A tyrosine on a helix of the target is the landmark of this site, with two phenylalanines nearby and loops carrying acidic residues on its flanks. The target is an ATP-dependent DNA ligase-like protein from Hyphomicrobiales, possibly just one domain of it, and the binder is a helical minibinder of 75 residues.

Target: MKWDGYRIAVHLNNGVARIITRGGHDWTHRFPGIEDAAKRLGVGTAILDGEAVVLDEEGRPDFGKLQNSLGGRGGKLPAGNAIMFAFDLLYFDGHDIRSMELTARRYFLESLLKNEEGAIRRKHPIGAACRIAP

Starting binder: DDDDEAASAQDRRARRYIAISARFVEEEGGSRRARRRTYRTLLEVAEIIRSLGASASTRREARRILRRSRRRLLQ

A model of the two together, with the target as the first chain:
Amino acid sequence: MKWDGYRIAVHLNNGVARIITRGGHDWTHRFPGIEDAAKRLGVGTAILDGEAVVLDEEGRPDFGKLQNSLGGRGGKLPAGNAIMFAFDLLYFDGHDIRSMELTARRYFLESLLKNEEGAIRRKHPIGAACRIAP
Amino acid sequence: DDDDEAASAQDRRARRYIAISARFVEEEGGSRRARRRTYRTLLEVAEIIRSLGASASTRREARRILRRSRRRLLQ
């Protein structure tokens, strides 16, 4: 299993963004760049699924750099350079869309993330597994 | 109907979802089970489009695509 970052869900509700790990922990303060980008998505409600990463100089995810940005193992510092590669959309415009086919959900995700240069970016359909945050 | 297409954010979003749905149907060539799943997805898209408050022109287009798609997917 290959790890690029931490699996996260971004919950946006009426201008308030929260970043939740797979274990249900609120890590919003650790990813201020992702939080800010979520607030600018231009929808009232959404839940995005993806992974938080830090990119190396060639633009590749580097888990060690992510850990260092957080202050090392067990660290809780803000990783302002972290971005999200989103690969799924679970809730959208007041609707739970998890019953849709994954391909359809990804097309809606693309419509939210049309400008791919911010701190939340679309990932291609086949992504690497990521480490579960504590 | 061009006047009804004057850009609102909701209409533009709804039209993108219509285009996605049409492509979704066009690409479906699978089993009866796969076609039924695709049709169920189209019904969910139609409900999202309704909730966005899209223009009458956009809603008519969505209905046309759904009718055509149902015939193709469920025959």
């Amino acid at each position: 299993m290959k790890w690029d970052g931490y699996r996260i869900a971004v919950h946006l509700n009426n201008g308030v963004a929260r970043i939740i790990t797979r274990g249900g922990h609120d890590w919003t303060h650790r990813f201020p760049g992702i939080e800010d980008a979520a607030k600018r998505l231009g929808v009232g409600t959404a839940i995005l699924d993806g992974e938080a990463v830090v990119l190396d100089e060639e633009g590749r995810p580097d888990f060690g750099k992510l850990q260092n940005s957080l202050g090392g193992r067990g660290g809780k510092l803000p990783a302002g350079n972290a971005i999200m590669f989103a690969f799924d959309l679970l809730y959208f415009d007041g609707h739970d869309i998890r019953s849709m086919e994954l391909t359809a959900r990804r097309y809606f995700l693309e419509s939210l993330l049309k400008n791919e240069e911010g701190a939340i970016r679309r990932k291609h359909p086949i992504g690497a597994a990521c480490r579960i945050a504590p | 109907d061009d006047d009804d297409e004057a850009a609102s954010a909701q209409d533009r979003r709804a039209r993108r979802y219509i285009a996605i749905s049409a492509r979704f149907v066009e690409e479906e060539g699978g089993s009866r089970r796969a076609r039924r799943r695709t049709y169920r997805t189209l019904l969910e898209v139609a409900e999202i489009i309704r909730s966005l408050g899209a223009s009458a022109s956009t809603r008519r287009e969505a209905r046309r695509i759904l009718r055509r798609s149902r015939r193709r997917l469920l025959q």

All structures and binding outcomes here are computed, with no affinity measurements behind them. Each candidate carries mutations of the template, the best binder so far, and is compared with it. Residues belong to the binder unless marked as the target's.

## Candidate 1

What does phenylalanine in place of Tyr17, on the first helix, do?

Prediction: It scores about level with the template and is not kept. Both rings rest against target Phe92 and Phe108. The new one also reaches target His95, while Arg13 loses its salt bridge to target Asp93. The hydroxyl seems dispensable in this setting.

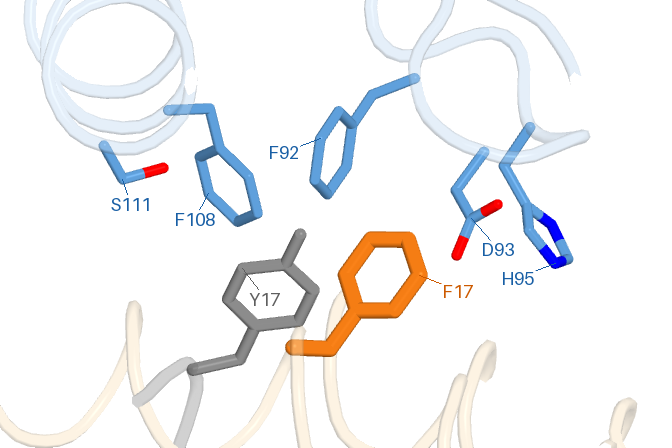
Phenylalanine in place of Tyr17 near target Phe92, His95 and Phe108, with the old side chain gray, the new one orange and target residues blue. Throughout, dashed lines are the polar contacts of just the one model drawn; only those that persist from model to model count as bonds in the text.

## Candidate 2

What follows from asparagine in place of both Phe24 and Thr38, with phenylalanine in place of Val45?

Prediction: This is expected to be a weaker binder, with no reliable placement on the target. In the template, Phe24 covers target Thr103, Ala104 and Tyr107, Val45 grazes target Met100 and Phe108, and Thr38 has no lasting contact. Losing a ring or crowding position 45 could each be responsible.

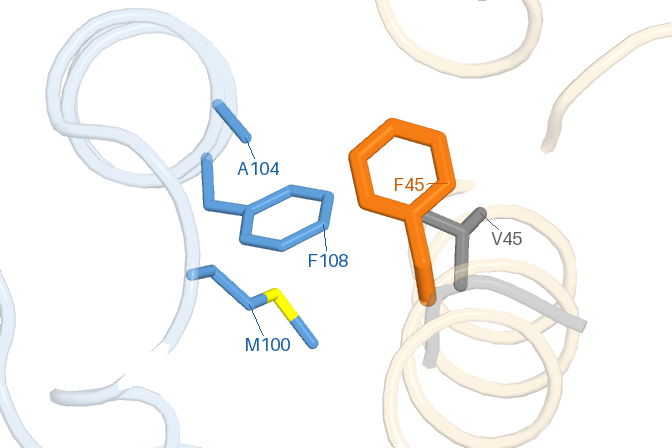
Phenylalanine in place of Val45 near target Met100, Ala104 and Phe108.

## Candidate 3

How about alanine in place of Ile20, tryptophan in place of Phe24 and asparagine in place of Glu44?

Prediction: The candidate scores below the template, and its docking is uncertain. Ile20 and Phe24 both lean on target Tyr107, while Glu44, on the second helix, hydrogen-bonds to target Ser99 and the backbone of target Met100. Two side chains shrink and one grows, and their effects cannot be separated.

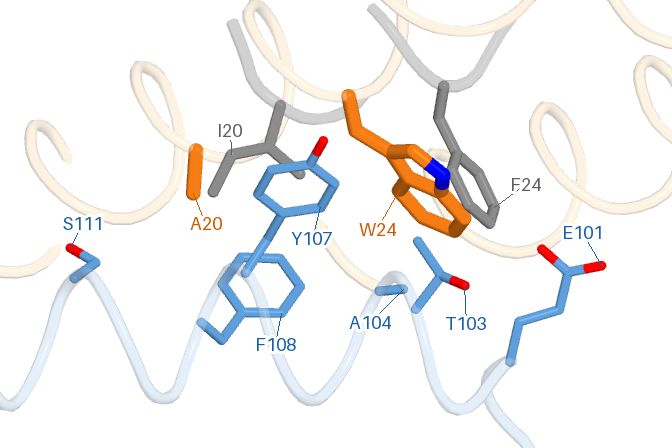
Tryptophan in place of Phe24 and alanine in place of Ile20 near target Ala104, Tyr107 and Phe108.

## Candidate 4

What happens with histidine in place of Phe24 and phenylalanine in place of Val45?

Prediction: A weaker binder is expected, with no dependable bound structure. Histidine offers the target helix a smaller, more polar ring. However, the bulky Phe45 is shared with candidate 2 and could account for both results.

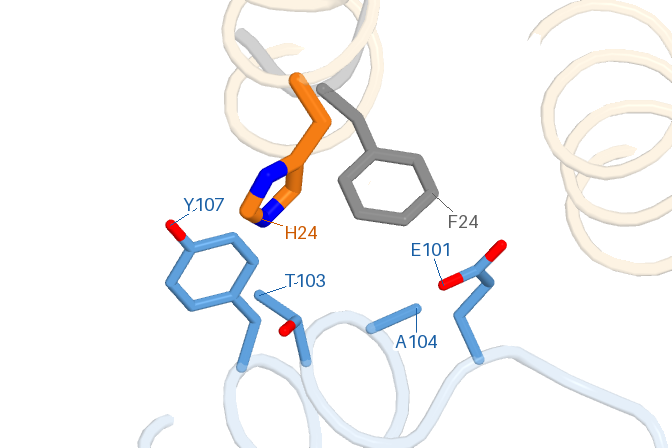
Histidine in place of Phe24, overlaid on the template's pose, near target Thr103, Ala104 and Tyr107.

## Candidate 5

What comes of glutamate in place of Asp2 and aspartate in place of Arg23, both on the first helix?

Prediction: This scores far above the template and replaces it. Asp23 settles against target Tyr107, where arginine had no stable contact, and Tyr17 gains contact with target Ile97. Position 2 stays off the target, so the shorter, acidic residue at 23 is the likelier cause, though it is not tested alone.

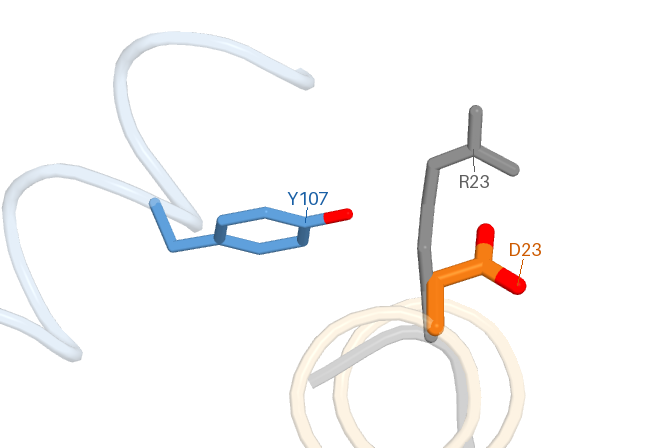
Aspartate in place of Arg23 beside target Tyr107, with the old binder overlaid on the new pose.

## Candidate 6

How does the binder fare with lysine in place of Arg13, glutamate in place of Tyr17 and aspartate in place of Glu27?

Prediction: It is expected to be a much weaker binder and cannot be placed reliably. In the template, Arg13 pairs with target Asp93 and Glu27 hydrogen-bonds to target Tyr107. Tyr17 lies among target Phe92, Ile97 and Phe108 and bonds to the backbone of that Phe92. Putting a charge into this hydrophobic patch is a plausible cause.

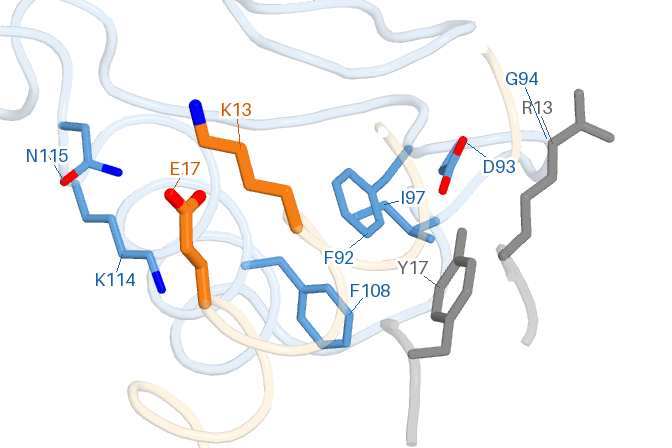
Glutamate in place of Tyr17 and lysine in place of Arg13, overlaid on the template's pose, near target Phe92, Asp93 and Phe108.

## Candidate 7

What about glutamate in place of Tyr17, leucine in place of Ser21 and alanine in place of Ser51?

Prediction: The candidate falls far below the template, with no clear binding position. Leucine adds bulk where Ser21 just brushes target Phe108, and alanine cannot make Ser51's hydrogen bond to target His95. Glu17 is common to this candidate and the previous one, which adds to the suspicion without proving it.

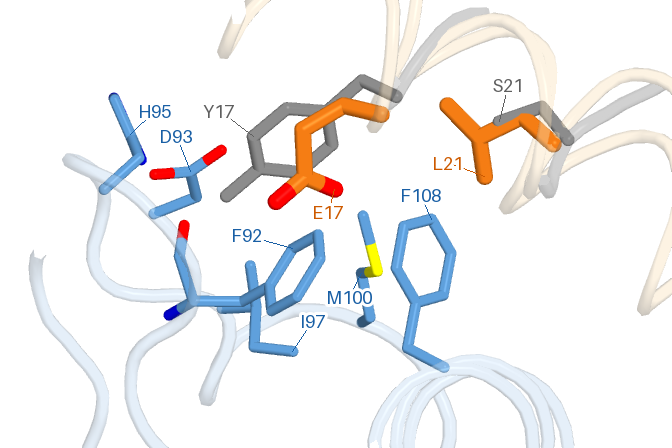
Glutamate in place of Tyr17 and leucine in place of Ser21, overlaid on the template's pose, near target Phe92, Ile97 and Phe108.

## Candidate 8

What is the effect of methionine in place of both Ile20 and Phe24?

Prediction: A much weaker binder is expected, and its pose is unresolved. Ile20 nestles among target Phe92, Tyr107, Phe108 and Ser111, with Phe24 a helical turn away. Methionine is hydrophobic but flexible, so at least one of these positions may need a firmer shape.

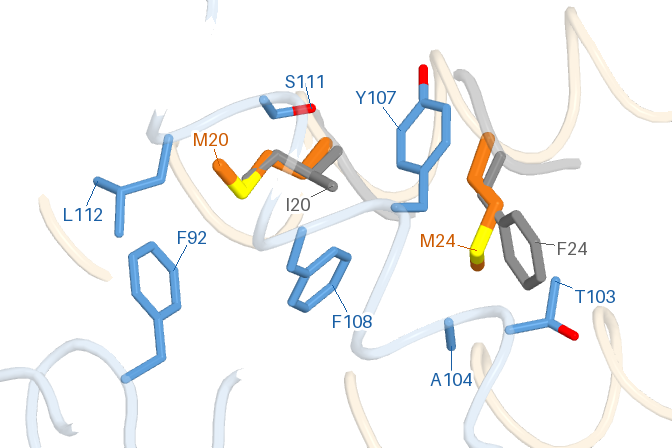
Methionine in place of Ile20 and Phe24 near target Phe92, Tyr107 and Phe108.

## Candidate 9

What does tryptophan in place of Tyr17 do?

Prediction: It scores far below the template. Tryptophan keeps the hydrophobic neighbours and adds target His95 and Asp93, hydrogen-bonding to the latter. But the bond to the backbone of target Phe92 disappears, Asp23 leaves target Tyr107, and Glu44 no longer rests on target Ser99. The larger ring may gain local contacts at the expense of the overall fit.

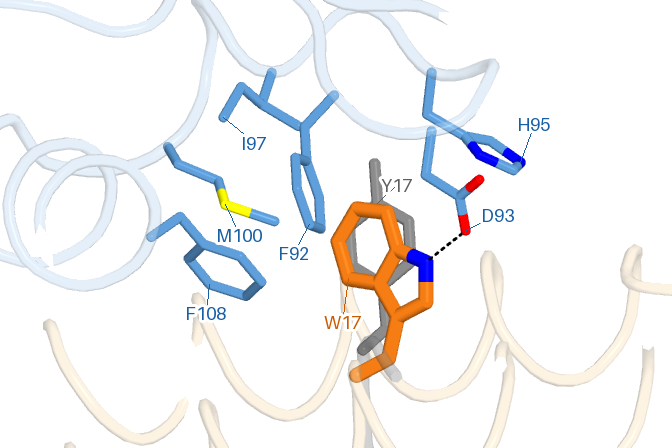
Tryptophan in place of Tyr17 near target Phe92, Asp93, His95 and Phe108.

## Candidate 10

What follows from tyrosine in place of Phe24?

Prediction: This is expected to be a stronger binder and becomes the template. The ring covers target Thr103, Ala104 and Tyr107 just as before, so the contacts do not explain the gain. The added hydroxyl may suit the polar rim of this patch.

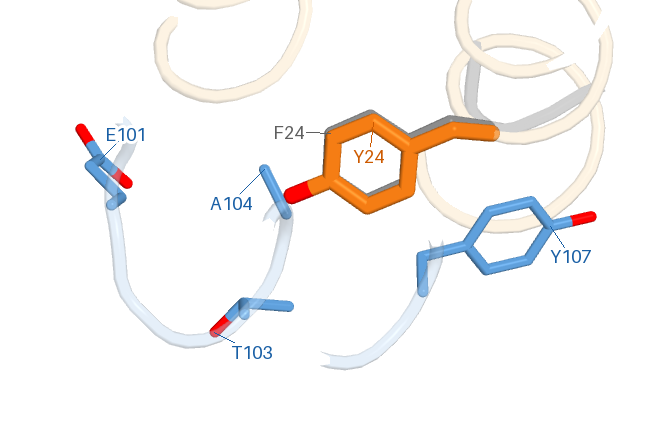
Tyrosine in place of Phe24 near target Thr103, Ala104 and Tyr107.

## Candidate 11

How about arginine in place of Glu44, on the second helix?

Prediction: The candidate lands far below the template. Arginine still touches target Met100, but loses target Ser99 and trades the hydrogen bond to the backbone of target Met100 for one to the backbone of target Asp96. Tyr24 gains a bond to target Thr103, while Leu52 leaves target Gly94. Glutamate can accept a backbone hydrogen bond that arginine's side chain cannot, which may explain the preference.

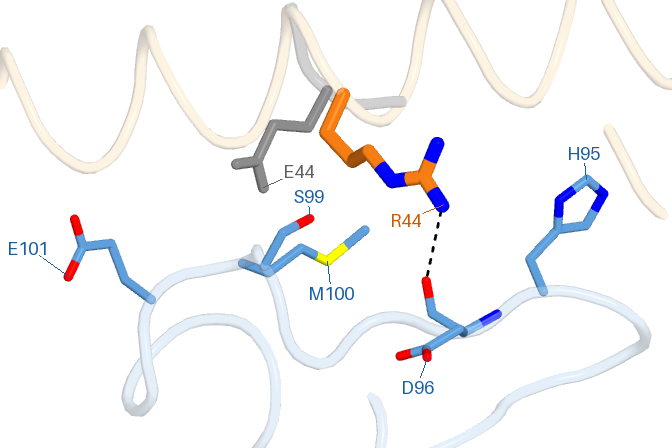
Arginine in place of Glu44 near target Asp96, Ser99 and Met100.

## Candidate 12

What happens with isoleucine in place of Arg16, on the first helix?

Prediction: It is expected to be a much weaker binder, with no trustworthy docking. Arg16 forms a salt bridge with target Asp93, hydrogen-bonds to the backbone of target Gly42 and lies against target Phe92. Isoleucine has neither the charge nor the reach, so this lone mutation probably removes an anchor.

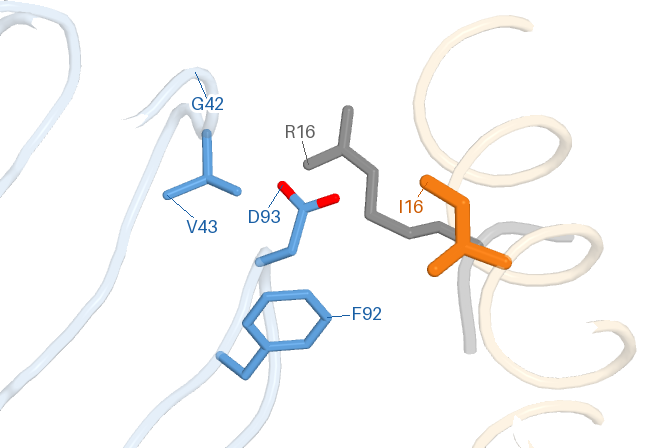
Isoleucine in place of Arg16, overlaid on the template's pose, near target Gly42, Phe92 and Asp93.

## Candidate 13

What comes of aspartate in place of Glu27, arginine in place of Ala46 and valine in place of Ile65, one on each helix?

Prediction: This scores above the template, and all three mutations are carried forward. Asp27 keeps glutamate's packing and hydrogen bond with target Tyr107, while positions 46 and 65 make no lasting target contact. The contacts leave the gain unexplained, but Asp27 now looks an unlikely cause of candidate 6's decline.

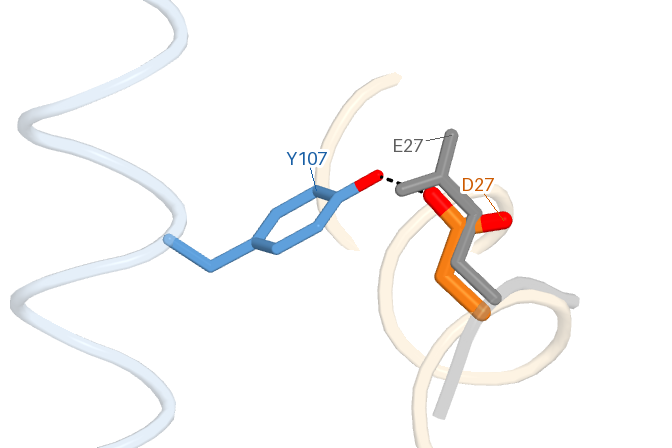
Aspartate in place of Glu27 beside target Tyr107.

## Candidate 14

What is the effect of tryptophan in place of Asp23?

Prediction: A much weaker binder is expected. Tryptophan still meets target Tyr107, but the binder shifts. Tyr17 loses target Ile97 and a hydrogen bond to the backbone of target His95, and Leu52 loses target Gly94. Together with the earlier arginine, this suggests that position 23 suits a small or acidic side chain.

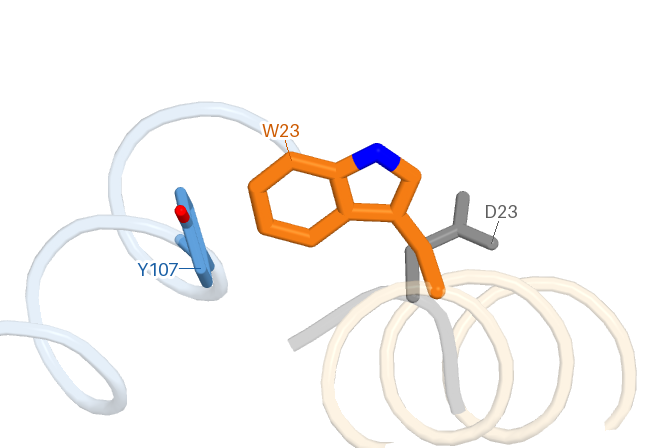
Tryptophan in place of Asp23 beside target Tyr107, with the old binder overlaid on the new pose.

## Candidate 15

How does the binder fare with alanine in place of Arg13, methionine in place of Arg40 and glutamine in place of Thr41?

Prediction: It scores far below the template. Ala13 still touches target Asp93, and Gln41 keeps target Ala104 while adding a bond to the backbone of target Glu101. However, Arg40's salt bridge to that glutamate is gone, Arg16 loses target Gly42 and Phe92, and Tyr17 loses its bond to target His95. Removing positive charge near the acidic loops may contribute, though no mutation is isolated.

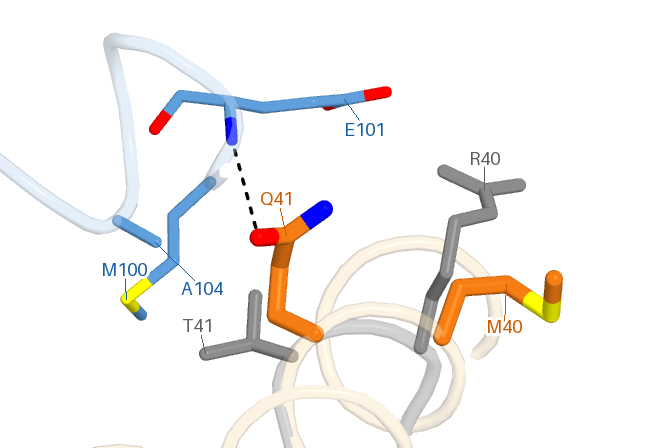
Glutamine in place of Thr41 and methionine in place of Arg40 near target Glu101 and Ala104, with the old binder overlaid on the new pose.

## Candidate 16

What about glutamine in place of Arg16, phenylalanine in place of Tyr24 and glutamate in place of Arg37?

Prediction: This is expected to be a much weaker binder, and its placement is uncertain. Gln16 cannot form a salt bridge with target Asp93, and Phe24 lacks the hydroxyl of Tyr24, which in this template bonds to the backbone of target Ala104. Glu37 puts a like charge where arginine paired with target Glu101. All three could contribute.

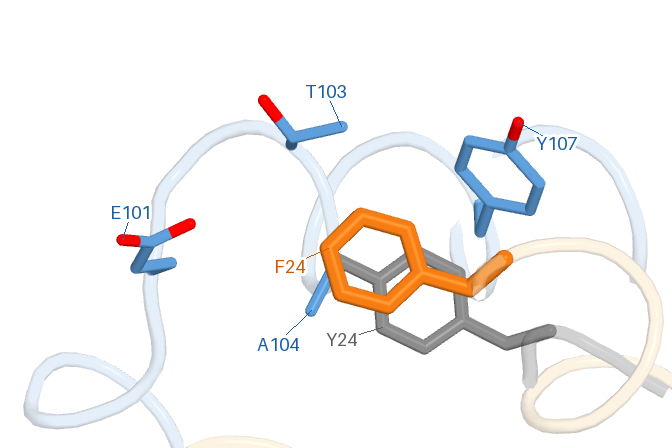
Phenylalanine in place of Tyr24 near target Thr103, Ala104 and Tyr107.

## What this target wants

Candidate 13 is the best overall, with a confidently modelled interface, and is expected to be a much stronger binder than the start. Its new residues are Glu2, Asp23, Tyr24, Asp27, Arg46 and Val65.

Final binder: DEDDEAASAQDRRARRYIAISADYVEDEGGSRRARRRTYRTLLEVREIIRSLGASASTRREARRVLRRSRRRLLQ

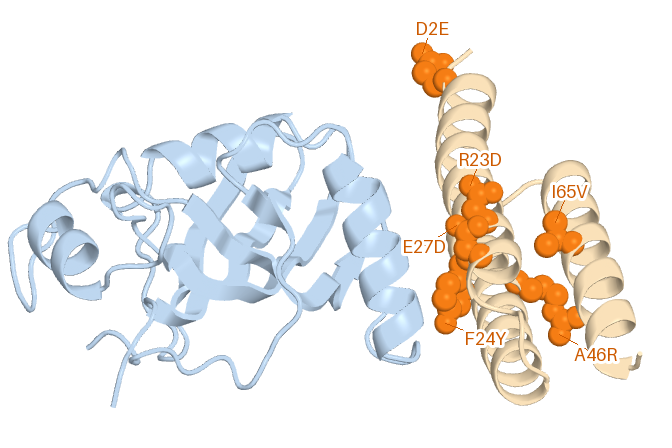
The final complex, with the target pale blue, the binder pale orange and the side chains that differ from the start as orange spheres.

The predictions favor a hydrophobic stripe along the first helix: a single aromatic ring at 17 against target Phe92 and Phe108, isoleucine at 20, and tyrosine at 24 over target Ala104 and Tyr107. Aspartates at 23 and 27 flank that target tyrosine. At the edges, they favor Arg16 facing target Asp93, Glu44 beside target Met100, and Arg37 and Arg40 facing target Glu101.

Single mutations argue against tryptophan at 17 or 23, isoleucine at 16 and arginine at 44. Combined mutations give less certain warnings against glutamate at 17, phenylalanine at 45, methionine at both 20 and 24, and removing the arginines that face target Glu101.